The binder covers a surface of a GIY-YIG domain-containing protein from Bacteroidota, formed by several strands, their adjoining loops and a short helical stretch. Aromatic and aliphatic side chains lie there among polar and charged ones. Nothing has been assayed: all structures and all effects on binding are computed predictions.

Target sequence: MLPKITFEIVTLKWQSLKYTEVGDACGVYQVYGTSPLYGIDTLLYIGRSINPKARLKDHFEFTEGALGRQPNKSCRFAEVAGELIEIVEATLIAMYKPSFNIAGLNNVEYKAKERAIYIQNHGERGMLNYENTNYYFLKPELQGKI

Starting binder: HRSAAKREAKLRMRRLFRFLDWFFRFVRRDGDAAAGRITRRFQRRQRRLYRRYDRLIDRADDAGVDAVLDEYTRRANDLFREFQEELDAHQ

Co-folded model of the target and the binder:
């Protein structure tokens, strides 16, 4: 009997917006700014939210926090269905390891156990590649029964 | 004559198709004969879909390329979901 494997193709249509112009739809976002290590216009943080307008406002306006104090910030937003925002975020964080995503770095293997995804990055995708997948995190799980 | 938009669209389509084709080969390796027959049928359907949309990209103008790519992606996803449903029904 084959193990059940769920797979989803997810298209992200990235839009460069002022953080105040991001709407209420569920989605994922990228925050760019000046990095202490890498200079201007660096990918600092990837996140997800069911309320991205409020979340990005927090990121940009709480200037006492590590991310909030970085200068020259901008964001990109892509709408994605609420049931996918966690696995999409995890996949992107694992691939790009933005320096301000410290708390979430290690769990993409765990989330990948349940669902394979293939992400296509369209529009104003910033530094993201054309596609991302969590497949290589699934490979040990898929091989283990022989 | 091939525009940058067409080249990008073909690259995206080829990468998606190759990823799905790899996934089918994995399922065939680990499945029984019935699963193998289902998988091979859907592998051929995905390949036919890819070839059709590759030709449609060639004929599109730059304004139409994104729509062709979006339609290919949607149909490839729908076809893969159909495969998963059929495979689940056989197990």
């Amino acid at each position: 009997m084959l193990p059940k494997i769920t797979f989803e193709i997810v298209t992200l249509k990235w839009q460069s917006l002022k953080y105040t112009e991001v709407g209420d739809a569920c989605g994922v976002y990228q925050v760019y700014g000046t990095s202490p290590l890498y200079g201007i216009d660096t990918l600092l943080y990837i996140g997800r939210s069911i309320n991205p307008k409020a979340r990005l406002k927090d990121h940009f306006e709480f200037t006492e926090g590590a991310l909030g104090r970085q200068p020259n910030k901008s964001c990109r937003f892509a709408e994605v269905a609420g049931e996918l925002i966690e696995i999409v975020e995890a996949t992107l964080i694992a691939m790009y390891k933005p320096s301000f995503n410290i708390a979430g770095l290690n769990n993409v293997e765990y989330k990948a156990k349940e669902r394979a995804i293939y992400i296509q990055n369209h529009g104003e995708r910033g530094m993201l590649n054309y596609e991302n997948t969590n497949y290589y995190f699934l490979k040990p799980e898929l091989q283990g029964k022989i | 004559h091939r525009s940058a938009a067409k080249r990008e669209a073909k690259l995206r389509m080829r990468r998606l198709f190759r990823f799905l084709d790899w996934f089918f080969r994995f399922v065939r390796r680990d499945g029984d004969a019935a699963a193998g027959r289902i998988t091979r049928r859907f592998q051929r359907r995905q390949r036919r879909l890819y070839r059709r949309y590759d030709r449609l990209i060639d004929r599109a103008d730059d304004a139409g390329v994104d729509a062709v790519l979006d339609e290919y992606t949607r149909r490839a996803n729908d076809l893969f979901r159909e495969f998963q449903e059929e495979l689940d029904a056989h197990q």

The binder has 91 residues and meets the target mainly through helices 1 and 3. Each trial mutates the best design so far, called the reference. Mutations always refer to the binder.

## Trial 1

With Leu69Gln, Arg75Gln and Asn77Gln, all in helix 3, the binder is predicted to bind more tightly. Gln69 still lies against target His122 and adds a hydrogen bond to it. The longer Gln77 reaches target Glu8 as well as Ile9, while position 75 makes no lasting contact. The individual contributions are unresolved, and all three carry forward.

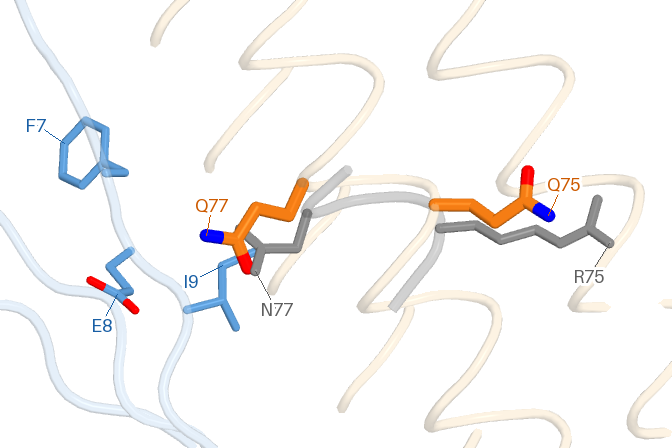
Asn77Gln and Arg75Gln with target Phe7, Glu8 and Ile9; in close-ups, old side chains are gray, new ones orange and target residues blue. Each close-up shows one of several predicted models, with close polar atoms joined by dashes; the text goes by what most predictions agree on, which may be fewer bonds.

## Trial 2

The binder with Arg12Ser and Leu16Trp, in helix 1, is expected to bind far less avidly than the reference. No reliable pose emerges. In the reference, Arg12 hydrogen-bonds to the target Asn121 backbone and rests on His122 and Tyr130, while Leu16 packs against target Ile9 and Tyr118. Serine may be too short, or tryptophan too bulky. Neither is kept.

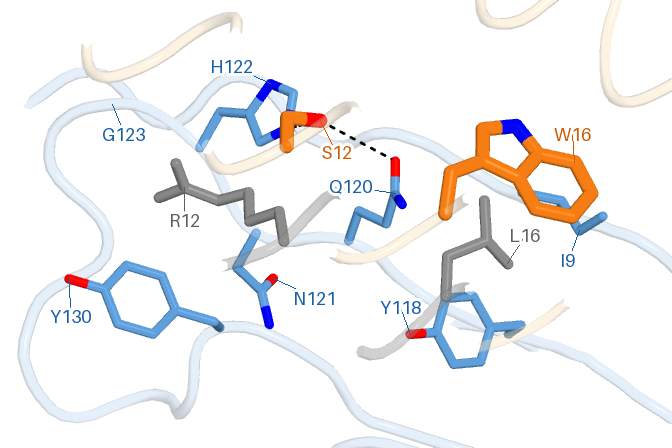
Arg12Ser and Leu16Trp with target Ile9, Tyr118, His122 and Tyr130.

## Trial 3

For Gly31Phe, Gln84Leu and Gln91Leu, the model indicates impaired binding. Leucine at 84, in helix 3, cannot form glutamine's hydrogen bond to the target Ile5 backbone. Both loop positions, 31 and 91, lose touch with target Leu2. The added hydrophobic groups find little to rest on, and the reference stands.

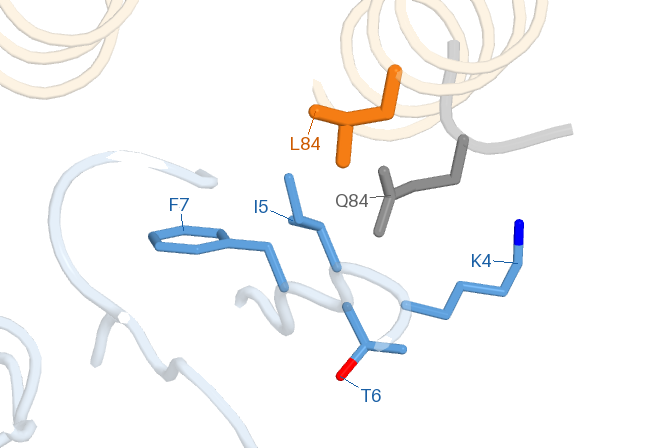
Gln84Leu with target Ile5, Thr6 and Phe7.

## Trial 4

With Arg12Ile and Leu16Asp, predicted binding is far weaker, and the set is dropped. The binder's placement is uncertain. Isoleucine lacks the arginine side chain's hydrogen-bonding ability, and aspartate would put a charge against target Ile9 and Tyr118, a plausibly costly burial.

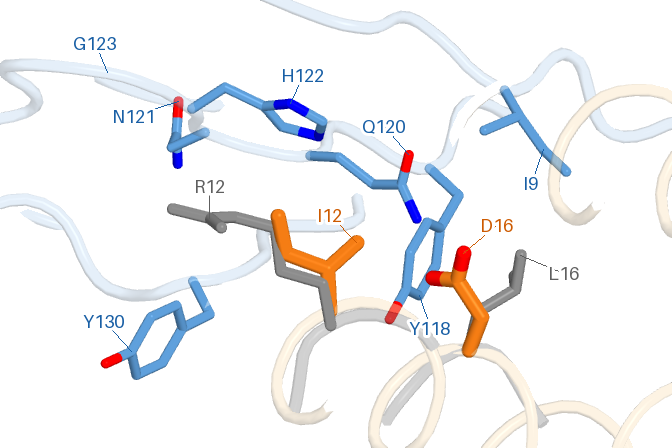
Arg12Ile and Leu16Asp, laid onto the earlier pose, with target Ile9, Tyr118, His122 and Tyr130.

## Trial 5

The binder with Leu16Lys and Leu87Ala is expected to bind less avidly. It adopts a different pose, with Lys16 against target Leu37 instead of Ile9 and Tyr118. Ala87, in helix 3, loses leucine's contact with target Leu2. The original hydrophobic site may reject the charge, and both mutations are discarded.

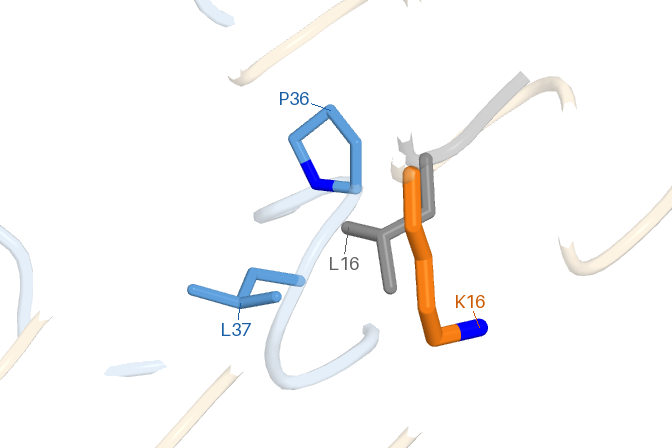
Leu16Lys with target Pro36 and Leu37, the old binder laid onto the new pose.

## Trial 6

Modelling Arg15Asp, Gln77Leu and Asp88Tyr gives severely impaired binding. No pose is dependable. Arg15, in helix 1, forms a salt bridge with target Glu131, which aspartate would probably repel. Gln77 lies on target Glu8 and Ile9, and Asp88 only grazes target Lys4. The cause is not isolated, and the reference is retained.

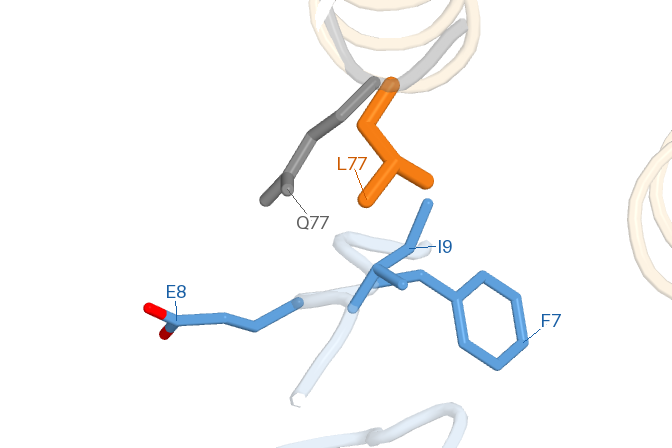
Gln77Leu, laid onto the earlier pose, with target Phe7, Glu8 and Ile9.

## Trial 7

With Phe19Leu, Asp30Asn and Gln77Ile, the binder is predicted to bind far less tightly. Again no trustworthy pose results. In helix 1, Phe19 nestles among target Phe7, Tyr118, Tyr135 and Tyr136, a site leucine may underfill, whereas Asp30 only brushes target Leu2. Losing the amide at 77 could also matter. None carries forward.

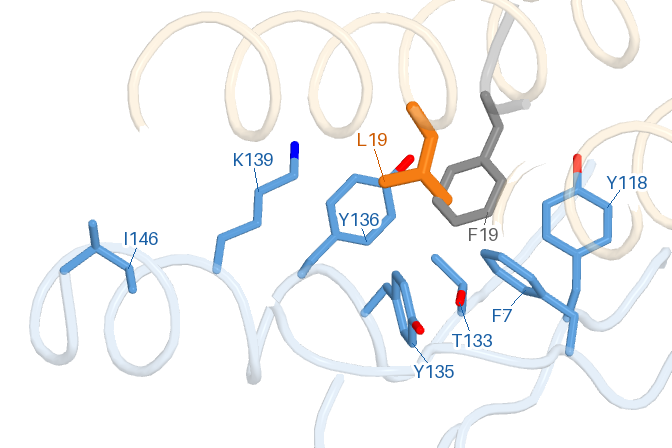
Phe19Leu with target Phe7, Tyr118, Tyr135 and Tyr136.

## Trial 8

The binder with Leu11Ile and Glu85Ala is expected to bind more avidly, and becomes the reference. Position 11, in helix 1, lies against target Tyr130 before and after, and position 85, in helix 3, has no stable target contact. The contacts do not explain the gain.

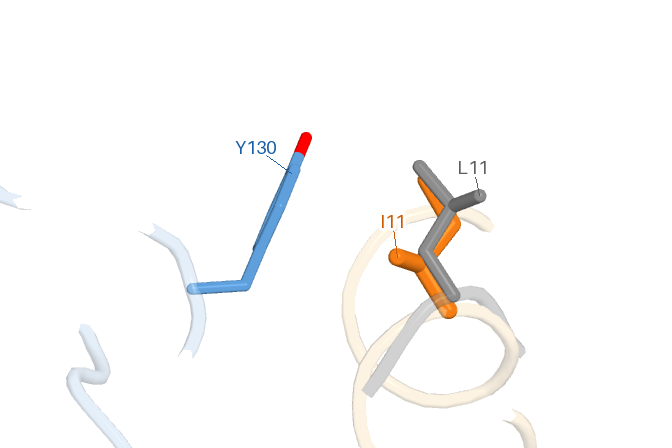
Leu11Ile with target Tyr130.

## Trial 9

For Trp22Met, Phe42Ser and Glu82Arg, the model indicates improved binding. Met22, in helix 1, keeps target Tyr135 and Tyr136 but gives up Leu142 and Ile146. Positions 42 and 82 stay off the interface. Elsewhere, binder Asp66 gains a salt bridge to target Lys13 and a hydrogen bond to His122, suggesting a small, favorable resettling. All three are kept.

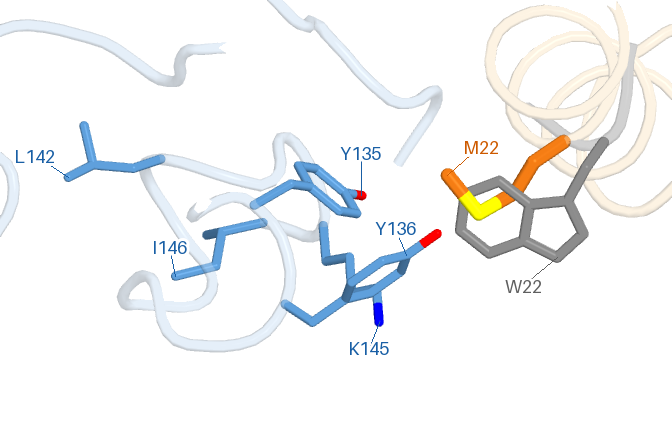
Trp22Met with target Tyr135, Tyr136, Leu142 and Ile146.

## Trial 10

With Arg15Leu alone, the binder is predicted to bind more tightly. Leucine still lies against target Glu131, although the salt bridge and a backbone hydrogen bond to target Tyr118 disappear. The ion pair is evidently dispensable, and a compact nonpolar side chain may be cheaper to shield from water. This variant becomes the reference.

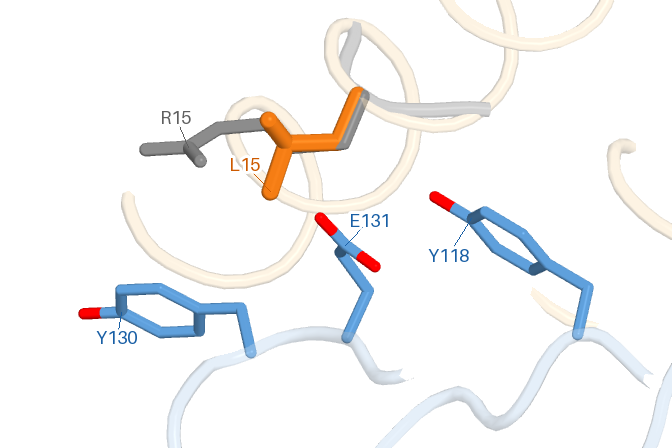
Arg15Leu with target Tyr118, Tyr130 and Glu131.

## Trial 11

The binder with Glu8Leu, Phe23Leu and Gln84Asn is expected to bind less avidly, and is set aside. Leu8 retains target Tyr130, Asn84 retains the hydrogen bond to target Ile5, and Leu23, in helix 1, adds target Phe7 to Ile5 and Tyr135. The losses lie elsewhere: binder Arg12 leaves target Tyr130, and binder Asp66 loses both partners.

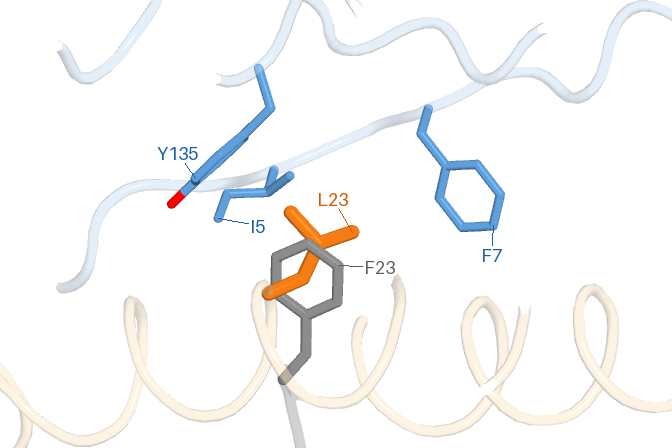
Phe23Leu with target Ile5, Phe7 and Tyr135.

## Trial 12

Modelling Phe23Thr gives impaired binding. Threonine still meets target Tyr135 but no longer reaches Ile5, and binder Asp66 and Asp70 both lose their salt bridges to target Lys13. A large ring spanning the two hydrophobic partners may help seat the whole binder. Phe23 stays.

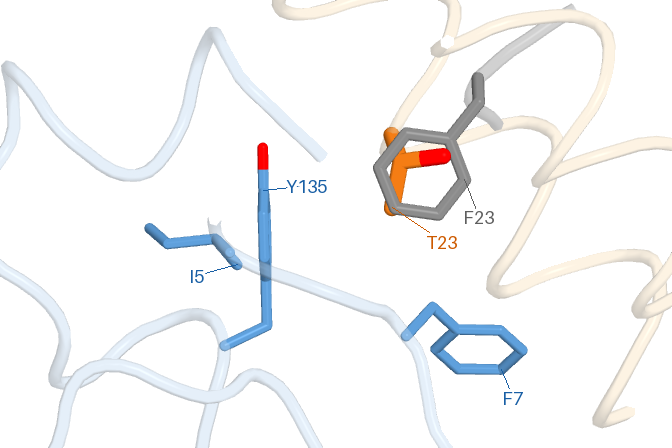
Phe23Thr with target Ile5, Phe7 and Tyr135.

## Trial 13

With Leu15Gly and Phe23Leu, predicted binding is weaker. Gly15 makes a backbone hydrogen bond to target Tyr118 but has no side chain to set against Glu131. Leu23 exchanges target Ile5 for Phe7, and the binder's Asp66 contacts vanish. Either mutation could be responsible, and neither is kept.

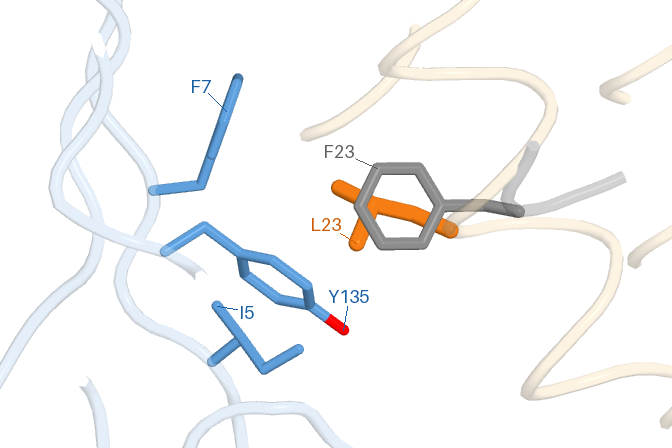
Phe23Leu with target Ile5, Phe7 and Tyr135.

## Trial 14

The binder with Phe19Thr is expected to bind far less avidly than the reference. Threonine touches target Phe7 and Tyr118 but loses Tyr135, and binder Asp66 again disengages. This single mutation suggests that the target's aromatic cluster needs a large ring to fill it, consistent with trial 7. Phe19 stays.

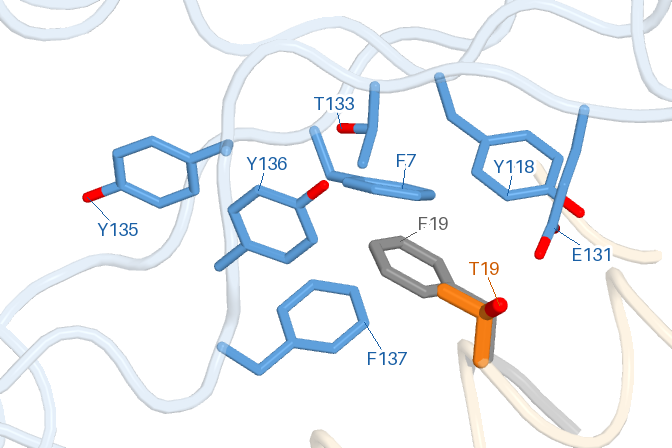
Phe19Thr with target Phe7, Tyr118 and Tyr135.

## Trial 15

For Arg12Val, Ala35Met and Gln84Leu, the model indicates severely impaired binding. Val12 contacts target Gln120, His122 and Tyr130, Met35 reaches from helix 2 to target Leu2, and Leu84 rests on target Thr6. This packing apparently cannot offset the lost hydrogen bonds to the target backbone at Asn121 and Ile5. The set is dropped.

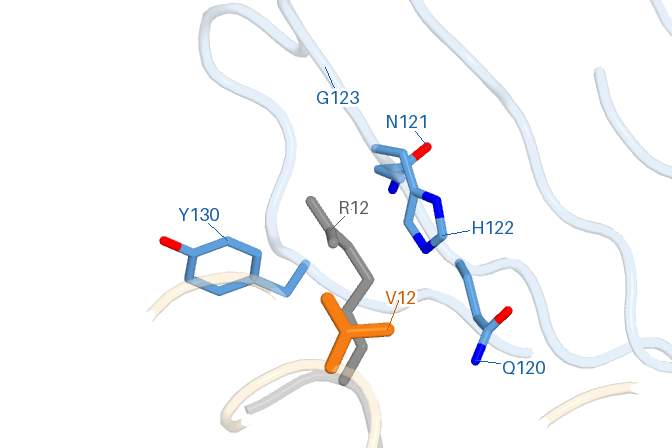
Arg12Val with target Gln120, Asn121, His122 and Tyr130.

## Trial 16

With Leu16Ala, Thr73Gln and Phe80Leu, the binder is predicted to bind far less tightly. Ala16 leaves target Ile9 and only skims Tyr118 and Gln120. In helix 3, Gln73 keeps the hydrogen bond to target Gln120 but also leaves Ile9, while Leu80 meets Phe7 and Ile9. Poorer filling of this hydrophobic patch is a plausible cause. The reference stands.

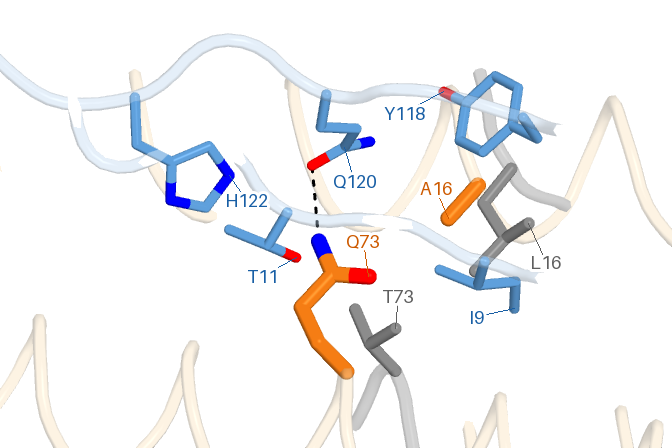
Thr73Gln and Leu16Ala with target Ile9, Tyr118 and Gln120.

## Trial 17

The binder with Asp30Asn is expected to bind about as avidly as the reference, which is retained. Both side chains only brush target Leu2, so charge seems unimportant at this edge. The other mutations in trial 7 therefore more likely account for that result.

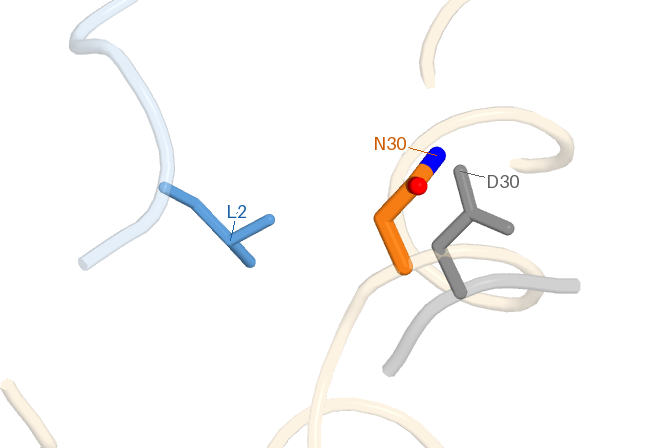
Asp30Asn with target Leu2.

## Trial 18

Modelling Leu15Gly and Phe80Met gives impaired binding. Met80 preserves the contact with target Phe7, while Gly15 again trades packing on target Glu131 for a backbone hydrogen bond to Tyr118. Binder Asp66 loses its contacts too. Glycine may also loosen helix 1, though its effect is not isolated. Both are discarded.

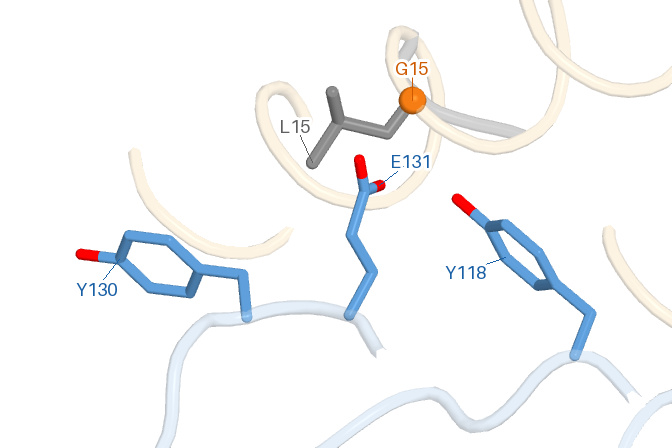
Leu15Gly with target Tyr118, Tyr130 and Glu131.

## Trial 19

With Arg12Trp, predicted binding is about as tight as before. Tryptophan spreads over target Gln120, Asn121, His122 and Tyr130, with a backbone hydrogen bond to Gln120 replacing the bond to Asn121. The like-charge approach to target Arg125 disappears, but binder Glu8 and Ile11 lose target Tyr130. These changes may cancel, and Arg12 is retained.

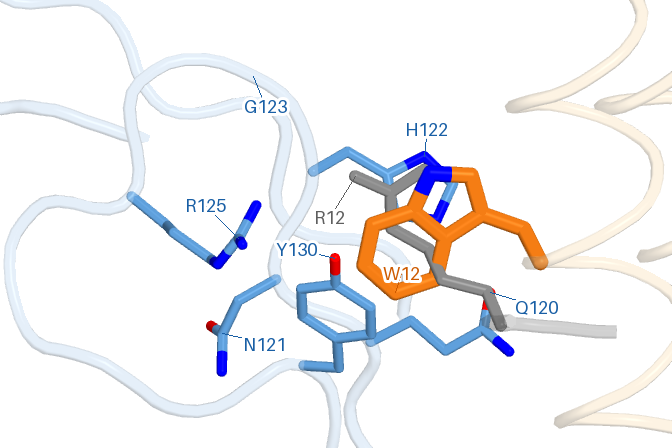
Arg12Trp with target Gln120, Asn121, His122, Arg125 and Tyr130.

## Final design

The best design is that of trial 10, carrying Leu11Ile, Arg15Leu, Trp22Met, Phe42Ser, Leu69Gln, Arg75Gln, Asn77Gln, Glu82Arg and Glu85Ala. Its predicted binding is far stronger than the starting binder's, and its interface is modelled with confidence.

Final binder: HRSAAKREAKIRMRLLFRFLDMFFRFVRRDGDAAAGRITRRSQRRQRRLYRRYDRLIDRADDAGVDAVQDEYTRQAQDLFRRFQAELDAHQ

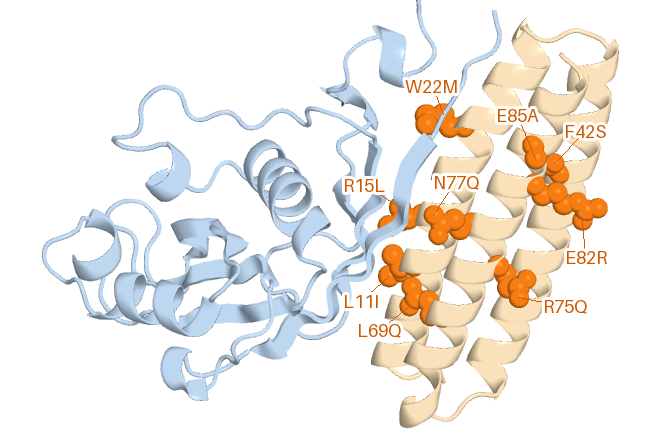
The final complex, with the target pale blue, the binder pale orange and side chains that differ from the start as orange spheres.

## What the target wants

The predictions favor a hydrophobic face on binder helix 1. Phe19 fills the cluster of target Phe7, Tyr118 and Tyr135, and Phe23 spans target Ile5 and Tyr135. Threonine is disfavored at both. Leu16 covers target Ile9 and Tyr118, and every replacement tried there, always with other mutations, lowers predicted binding. Position 12 seems to need a large side chain, arginine or tryptophan, against target His122 and Tyr130. Position 15 prefers leucine to arginine, even beside target Glu131.

On binder helix 3, the favored design sets Phe80 on target Phe7 and surrounds it with polar residues: Asp66 and Asp70 at target Lys13, Thr73 at Gln120, Gln77 against Ile9, and Gln84 bonded to the Ile5 backbone. On less isolated evidence, the predictions argue against charge at binder position 16, small side chains at 12, glycine or aspartate at 15, and aliphatic replacements for the glutamines at 77 and 84.